The target is a DUF2750 domain-containing protein from Pseudomonadota.

Target sequence: MIVNQKQLEAVFALPERKKFEYFIKKVADQEQAWGLYCEGWAMAGTNDGRQVLLLWPAREFAEVCRSAQWERFEPRSISVYDLINNVIPVIKTEGNLIGVLYGPDGRGVIPAFSDFEAALDYELGKF

Starting binder: RLPPVHIINQGGRYLLSFPPSYTEAEQRAIAERFVDNLVAQLGLPPRERDRVYRIYRDEDGDLVIERVQ

Folding the sequences together gives this model.
């Protein structure tokens, strides 16, 4: 494991803007994001009918979020290119959302798709 | 805060689990809102929702939203 418990706690405690910045940089650097999977992707749903695909910047972050309701789920990576070319377009067409770095305290961030796409393009273009 | 409904997204099929405090009527109303949002994104009028998606319970008691073929 390349992310220790103190790093996990520090990152999950970040304010929303910093969580988003951390997520984007890590995803662009490693060229992958992580969700939870078991016969389908784990999503959170709002009372008003919007689904939120849950993503984390590394396996270890997703692993600690396998609470009782996600206990059978396994972290699964999505390449950053698949995220941009397939996952984001489908989620947008369904009228749904992406949430990043939701921690055990239930706090995370739901970025606007325009910000998400622009930030990924910028960070990927640096390499 | 993390939204309260837990969903397994299987691509055109969605398994919904609700907090235990939710009544059957609340669960159905919320599931219908999920369908309304999905249908609206297809640009279809609300009256065509039953031609595109179904809502039913599976053998485990989960509410299922499924694309009609």
């Amino acid at each position: 494991m390349i992310v220790n418990q103190k790093q996990l706690e520090a990152v999950f405690a970040l304010p929303e803007r910093k969580k988003f910045e951390y997520f984007i940089k890590k995803v662009a650097d490693q060229e992958q994001a992580w969700g939870l999977y078991c016969e389908g992707w784990a999503m959170a749903g709002t009372n008003d009918g919007r689904q939120v695909l849950l993503l984390w910047p590394a396996r270890e972050f997703a692993e600690v979020c396998r609470s009782a309701q996600w206990e059978r789920f396994e972290p699964r990576s999505i390449s950053v290119y698949d995220l941009i070319n397939n996952v984001i377009p489908v989620i947008k067409t369904e009228g749904n959302l992406i949430g990043v770095l939701y921690g055990p305290d239930g706090r995370g961030v739901i970025p606007a798709f325009s910000d998400f796409e622009a930030a990924l393009d910028y960070e990927l273009g640096k390499f | 805060r993390l939204p309260p409904v837990h969903i397994i997204n299987q691509g055109g099929r969605y398994l919904l689990s609700f907090p235990p405090s939710y009544t059957e009527a609340e669960q159905r109303a919320i599931a219908e809102r999920f369908v309304d949002n999905l249908v609206a994104q297809l640009g279809l009028p609300p009256r065509e929702r039953d031609r595109v998606y179904r809502i039913y319970r599976d053998e485990d008691g989960d509410l299922v939203i499924e694309r009609v073929q």

All structures and binding effects described here come from computation rather than experiment.

The first variant is V5F. The binder's loop residue Val5 rests against target Gly45 and shares a backbone hydrogen bond with it. Computed binding goes down. Phe5 keeps that bond and reaches target Thr46, but binder Leu2 loses its hydrogen bond to target Gly106 and its contacts with Ala44 and Leu54. The ring may be unsettling the start of the chain.

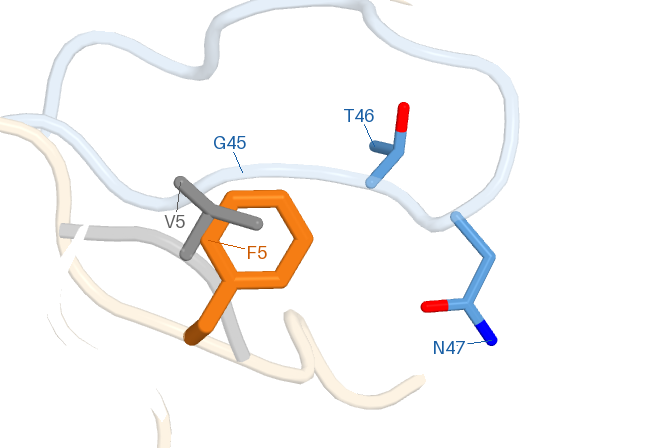
V5F near target Gly45, Thr46 and Asn47, with the old side chain in gray, the new one in orange and target residues in blue. Throughout, dashed lines are the polar contacts of just the one model drawn; the text counts only contacts that most of the models share.

P3T changes a proline in the same loop, which lies against target Ala44, Gly45 and Thr46. This variant is a much poorer predicted binder. It cannot be placed reliably on the target, so there are no new contacts to interpret. Proline restricts the backbone, and that stiffness may help hold the loop in shape.

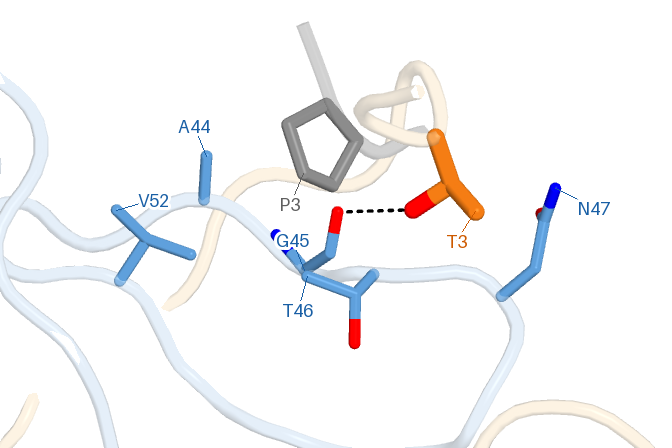
P3T with target Ala44, Gly45 and Thr46.

P4L replaces the neighboring proline, which only grazes target Gly45, Thr46 and Asn47. Computed binding is essentially unchanged, and the starting design remains the current lead. Leu4 reaches target Ala44 and Tyr102, while binder Leu2 gives up Ala44, Leu54 and its bond to Gly106. One leucine's gain may simply offset the other's loss.

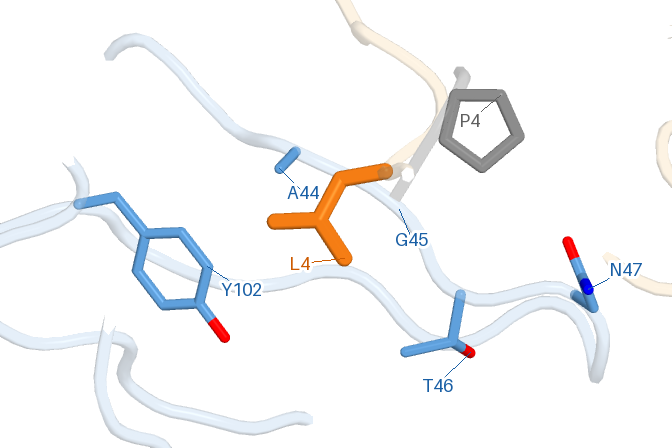
P4L with target Ala44, Gly45, Thr46 and Tyr102.

H6P falls in the binder's first strand, where His6 touches target Gln69 and Trp70 and hydrogen bonds to Gln69. The change is predicted to diminish binding sharply. Pro6 retains only Trp70. Proline lacks a backbone NH and fits strands badly, so it probably strains the segment that pairs with the target.

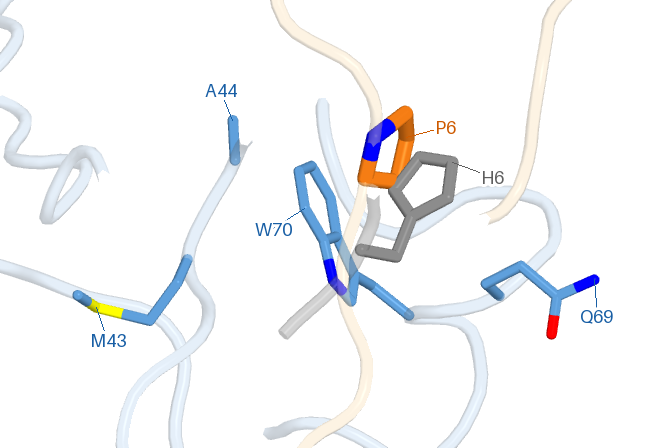
H6P with target Gln69 and Trp70.

Y56F removes a hydroxyl from the binder's third strand, at a residue with no lasting target contact. The result is a poorer predicted binder. Phe56 makes no steady contact either, yet the hydrogen bonds from binder Asn9 to target Trp41 and from binder Tyr14 to target Glu94 disappear. The effect is presumably indirect, perhaps through the binder's own fold.

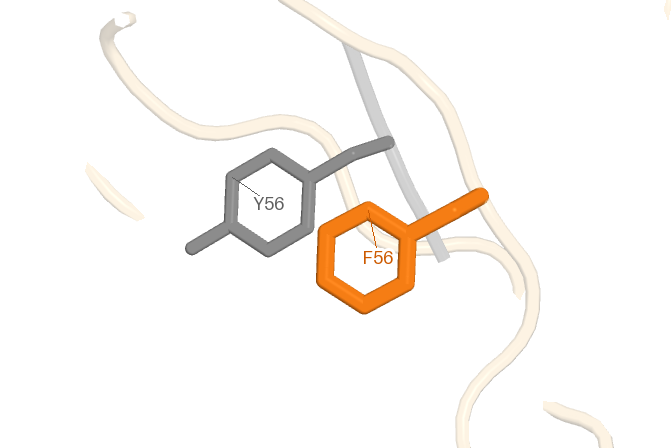
Y56F, with no target residue close enough to show.

I8F alters a first-strand residue that sits against target Gly40 and Phe73. Computed binding drops. Phe8 only brushes target Trp41, Gln51 and Phe73, and binder Asn9 next door loses its backbone bond to Trp41. The ring seems too bulky to settle where the branched side chain fits.

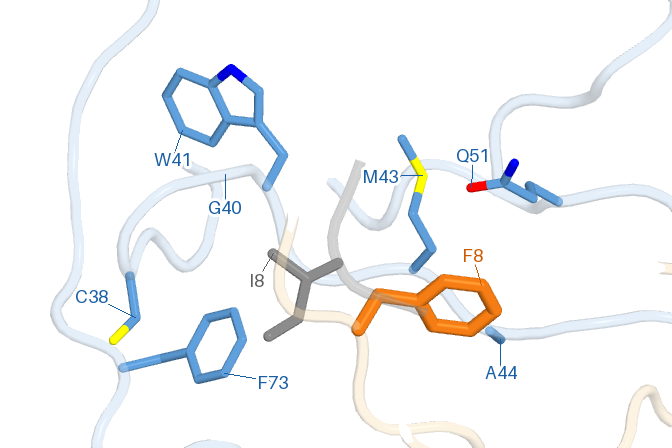
I8F with target Gly40, Trp41, Gln51 and Phe73.

R33Q is in the binder's helix, where Arg33 hydrogen bonds to the backbone of target Asn47 and leans on Asp48. This is predicted to diminish binding. Gln33 touches Asp48 and Gly49 but misses the hydrogen bond. Arginine's reach, and its positive charge beside an aspartate, likely suit this target loop better.

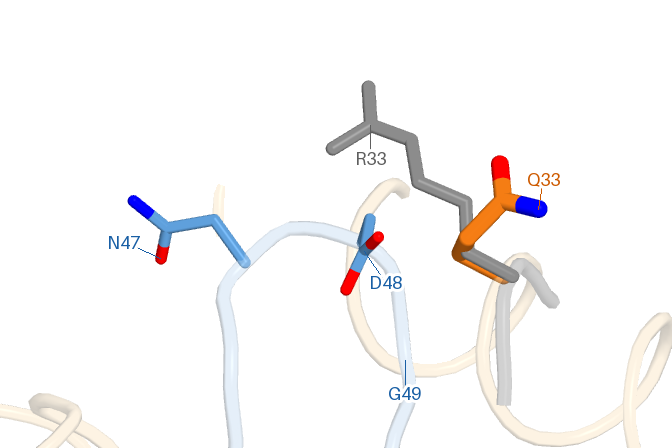
R33Q with target Asn47, Asp48 and Gly49.

F34W enlarges the next helix residue, which covers target Gly45, Gly49, Arg50 and Gln51. Computed binding falls steeply, and no dependable bound arrangement emerges. Glycines let a ring lie close to the target's backbone, and such a close fit may leave no room for anything larger than phenylalanine.

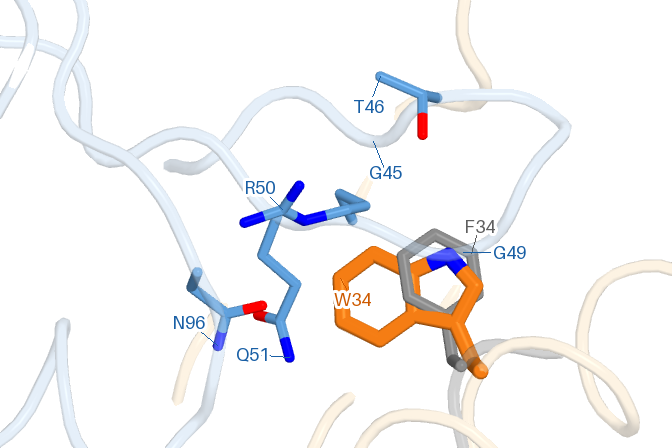
F34W laid onto the earlier design's pose, with target Gly45, Gly49, Arg50 and Gln51.

P3S returns to the proline that contacts target Ala44, Gly45 and Thr46. It is a poorer predicted binder, though the loss is smaller than with threonine. Ser3 hydrogen bonds to the Gly45 backbone, but the proline's packing is gone, as is the bond from binder Leu2 to target Gly106. Both results suggest that a small polar residue cannot replace the rigid, nonpolar ring.

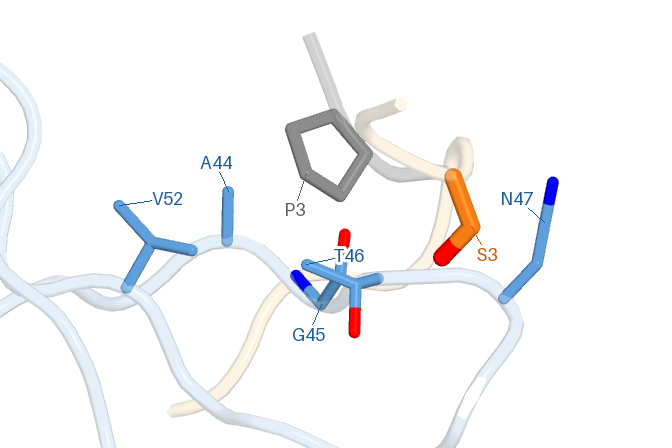
P3S with target Ala44, Gly45 and Thr46.

L2I moves the branch point of a loop side chain. Leu2 contacts target Ala44, Leu54, Tyr102 and Gly106, with a backbone bond to Gly106. Computed binding goes down. Ile2 keeps Leu54 and Tyr102 and picks up Gly99, Gly108 and Ile110, but the Gly106 bond is lost, along with the one from binder Asn9 to target Trp41. The new packing may come at the cost of backbone alignment.

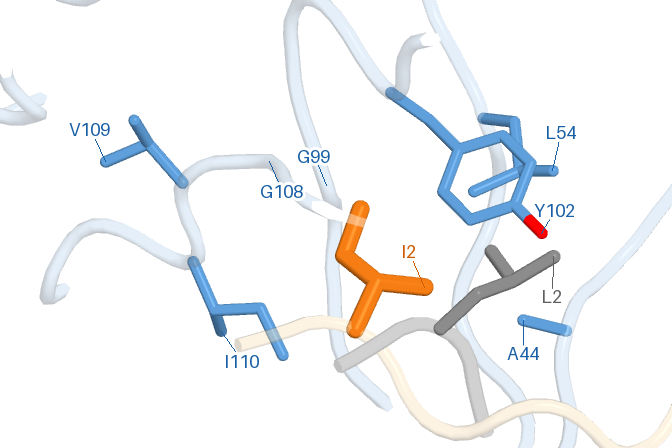
L2I with target Leu54, Gly99, Tyr102, Gly108 and Ile110.

V5Y puts another aromatic residue in place of the valine that pairs with target Gly45. The change is predicted to diminish binding. Tyr5 keeps Gly45 and adds contact and a backbone-directed hydrogen bond at Thr46, while binder Phe34 loses touch with target Gly45 and Arg50. As with phenylalanine, a large ring here appears to disturb its neighbors.

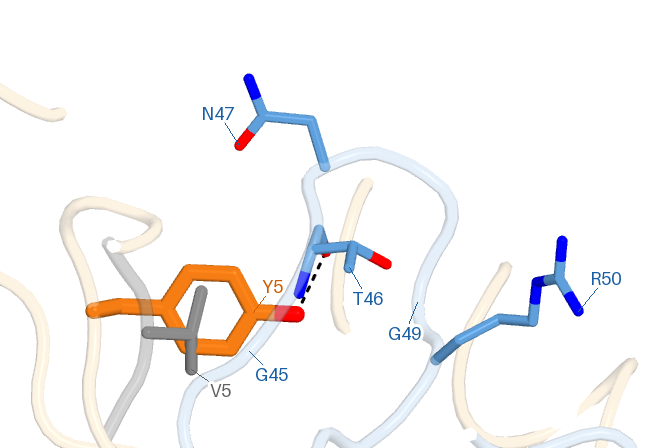
V5Y with target Gly45, Thr46, Gly49 and Arg50.

H6Q swaps out the strand histidine that touches target Trp70 and hydrogen bonds to Gln69. Computed binding goes up, and this variant becomes the current lead. Gln6 keeps only the Trp70 contact, so the contacts do not explain the gain. Unlike proline, glutamine sits comfortably in a strand, and its flexibility may help it fit.

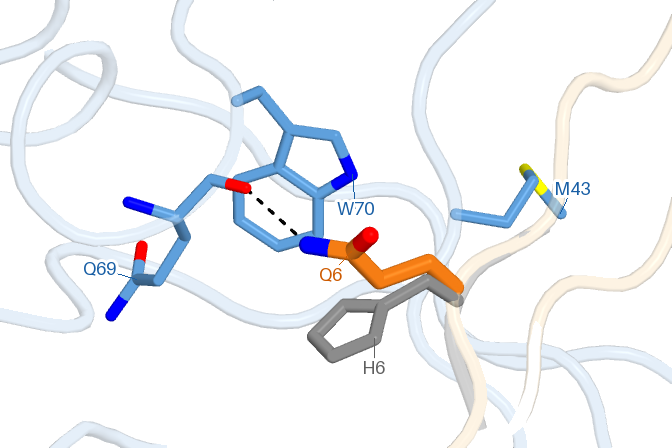
H6Q with target Gln69 and Trp70.

P4L is now made alongside Gln6, again replacing a proline that only skims target Gly45, Thr46 and Asn47. It is predicted to boost binding, so the current lead now carries both changes. The binder shifts on the target, and Leu4 meets Ala44, Tyr102 and Gly106. Binder Gln6 gains a hydrogen bond to the target Ser67 backbone, and binder Arg1 moves away from the like-charged target Arg107. Because P4L was neutral with His6, its benefit seems to depend on the glutamine.

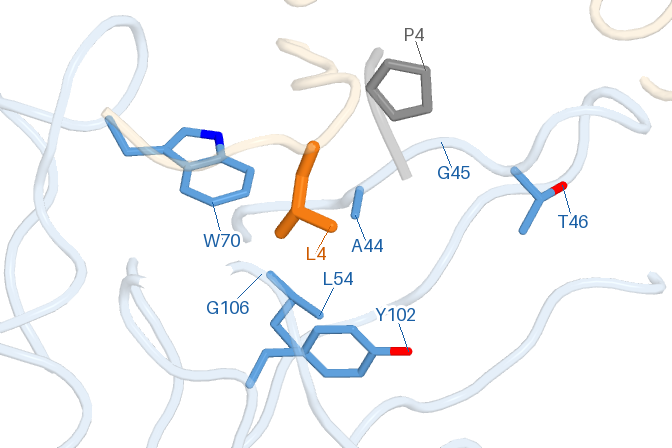
P4L in the Gln6 binder, with target Ala44, Trp70, Tyr102 and Gly106.

R1Y changes the binder's first residue, which has only glancing contact with target Ser67, Ala68 and Pro104. The variant is a far poorer predicted binder than the current lead. Tyr1 lies against target Gly106 and Arg107, while binder Pro3 loses Gly106 and binder Gln6 loses its bond to Ser67. The tyrosine may draw the loop out of its newly adopted position.

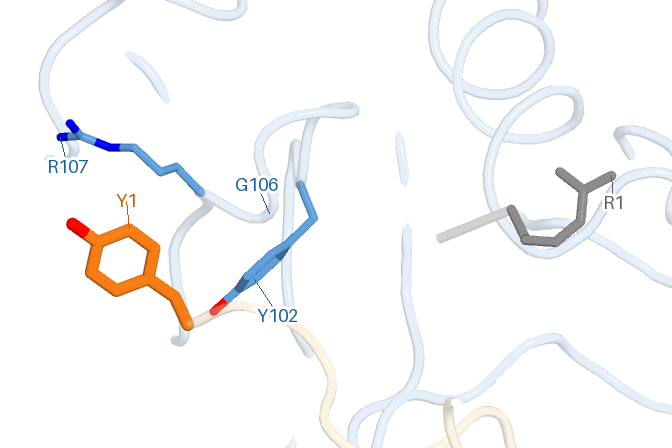
R1Y with target Tyr102, Gly106 and Arg107, the old binder laid onto the new pose.

Q6P replaces the glutamine, which by now touches target Gln69 and Trp70 and hydrogen bonds to the backbones of Ser67 and Gln69. Computed binding plunges. Pro6 still touches Gln69 and Trp70 but makes no hydrogen bond to the target, and the flanking binder residues Val5 and Ile7 lose contacts. Proline has the same effect in both backgrounds, which points to a distorted strand.

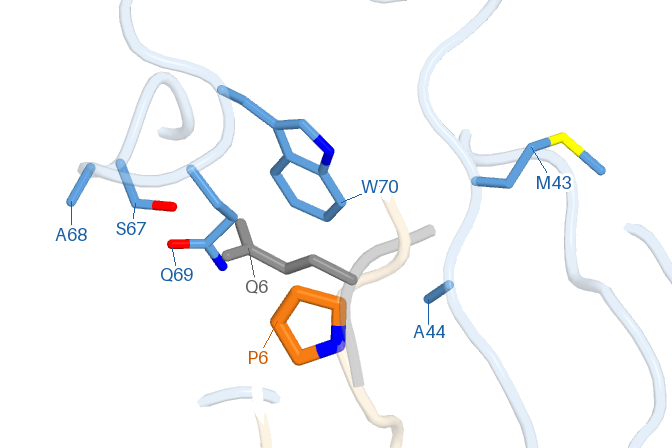
Q6P with target Ser67, Gln69 and Trp70.

S21E adds a negative charge at a binder loop position with no consistent target contact. It is predicted to diminish binding greatly. Glu21 does not settle against the target either, and the contacts offer no explanation.

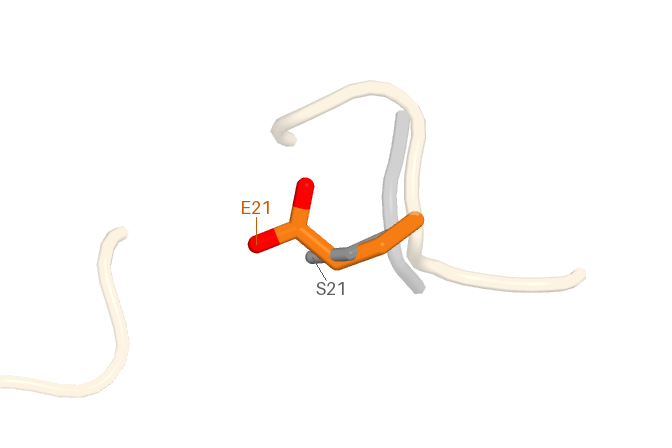
S21E, with no target residue near enough to draw.

F34Y adds a hydroxyl to the helix phenylalanine, which in the current lead rests on target Gly49 and Gln51. Computed binding goes far down. Tyr34 contacts Gly45, Thr46, Gly49 and Arg50 and hydrogen bonds to the Thr46 backbone, but the binder shifts. Its Leu4 loses target Tyr102, its Gln6 loses the Ser67 bond, and its Arg1 returns toward target Arg107. Together with the tryptophan result, this suggests a site with little tolerance for extra size or polarity.

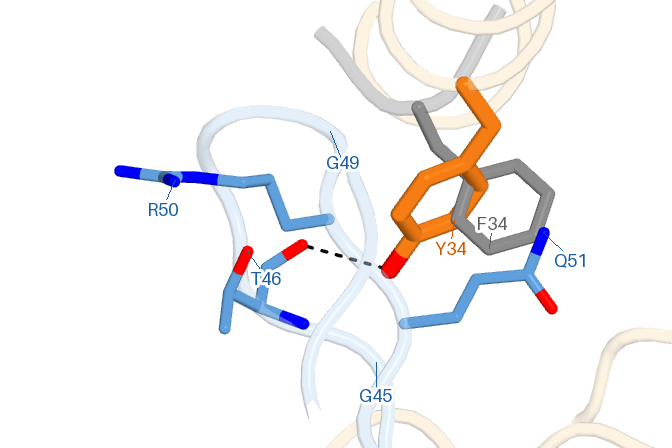
F34Y with target Gly45, Thr46, Gly49, Arg50 and Gln51.

I8V trims a carbon from the strand isoleucine, which now contacts target Gln69 and Phe73. This variant is a better predicted binder and becomes the current lead. Val8 touches the same residues, so the contacts alone do not account for the improvement. Valine favors strands, and given the phenylalanine result, a compact side chain may fit this spot more easily.

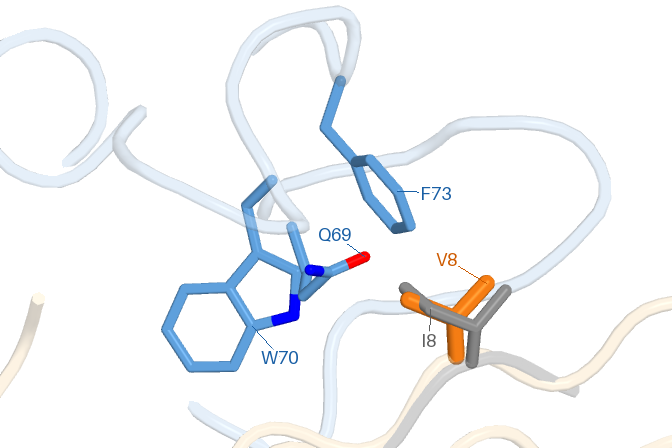
I8V with target Gln69, Trp70 and Phe73.

The best design overall combines H6Q, P4L and I8V. It is a far better predicted binder than the starting design, and its interface is modelled with confidence.

Final binder: RLPLVQIVNQGGRYLLSFPPSYTEAEQRAIAERFVDNLVAQLGLPPRERDRVYRIYRDEDGDLVIERVQ

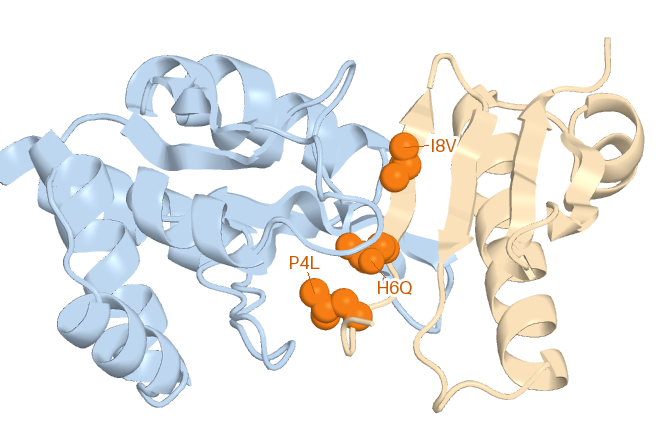
The final complex, with the target in pale blue, the binder in pale orange and the side chains that differ from the start as orange spheres.

For this target, the predictions favor a binder that runs alongside the strand containing Met43 and Gly45, with binder Val5 and Ile7 supplying the backbone hydrogen bonds. Along that stretch they favor valine over aromatic rings at positions 5 and 8, and glutamine at 6 to reach the backbones of target Ser67 and Gln69. Ahead of it, they favor keeping Arg1, Leu2 and Pro3 and, once Gln6 is present, placing a leucine at 4 against target Trp70, Tyr102 and Gly106.

The binder's helix holds the target loop from Asn47 to Gly49 through Ile30, Arg33, Phe34 and Asn37, while its Gln41 meets target Glu94. Here the predictions favor the long, positive arginine at 33 and a plain phenylalanine ring at 34.

They disfavor proline at 6, small polar residues at 3, tyrosine at 1, larger rings at 34, and even changes away from the interface such as S21E and Y56F. A new contact or hydrogen bond often accompanies lower computed binding when its neighbors lose theirs, so each change is best judged across the whole interface.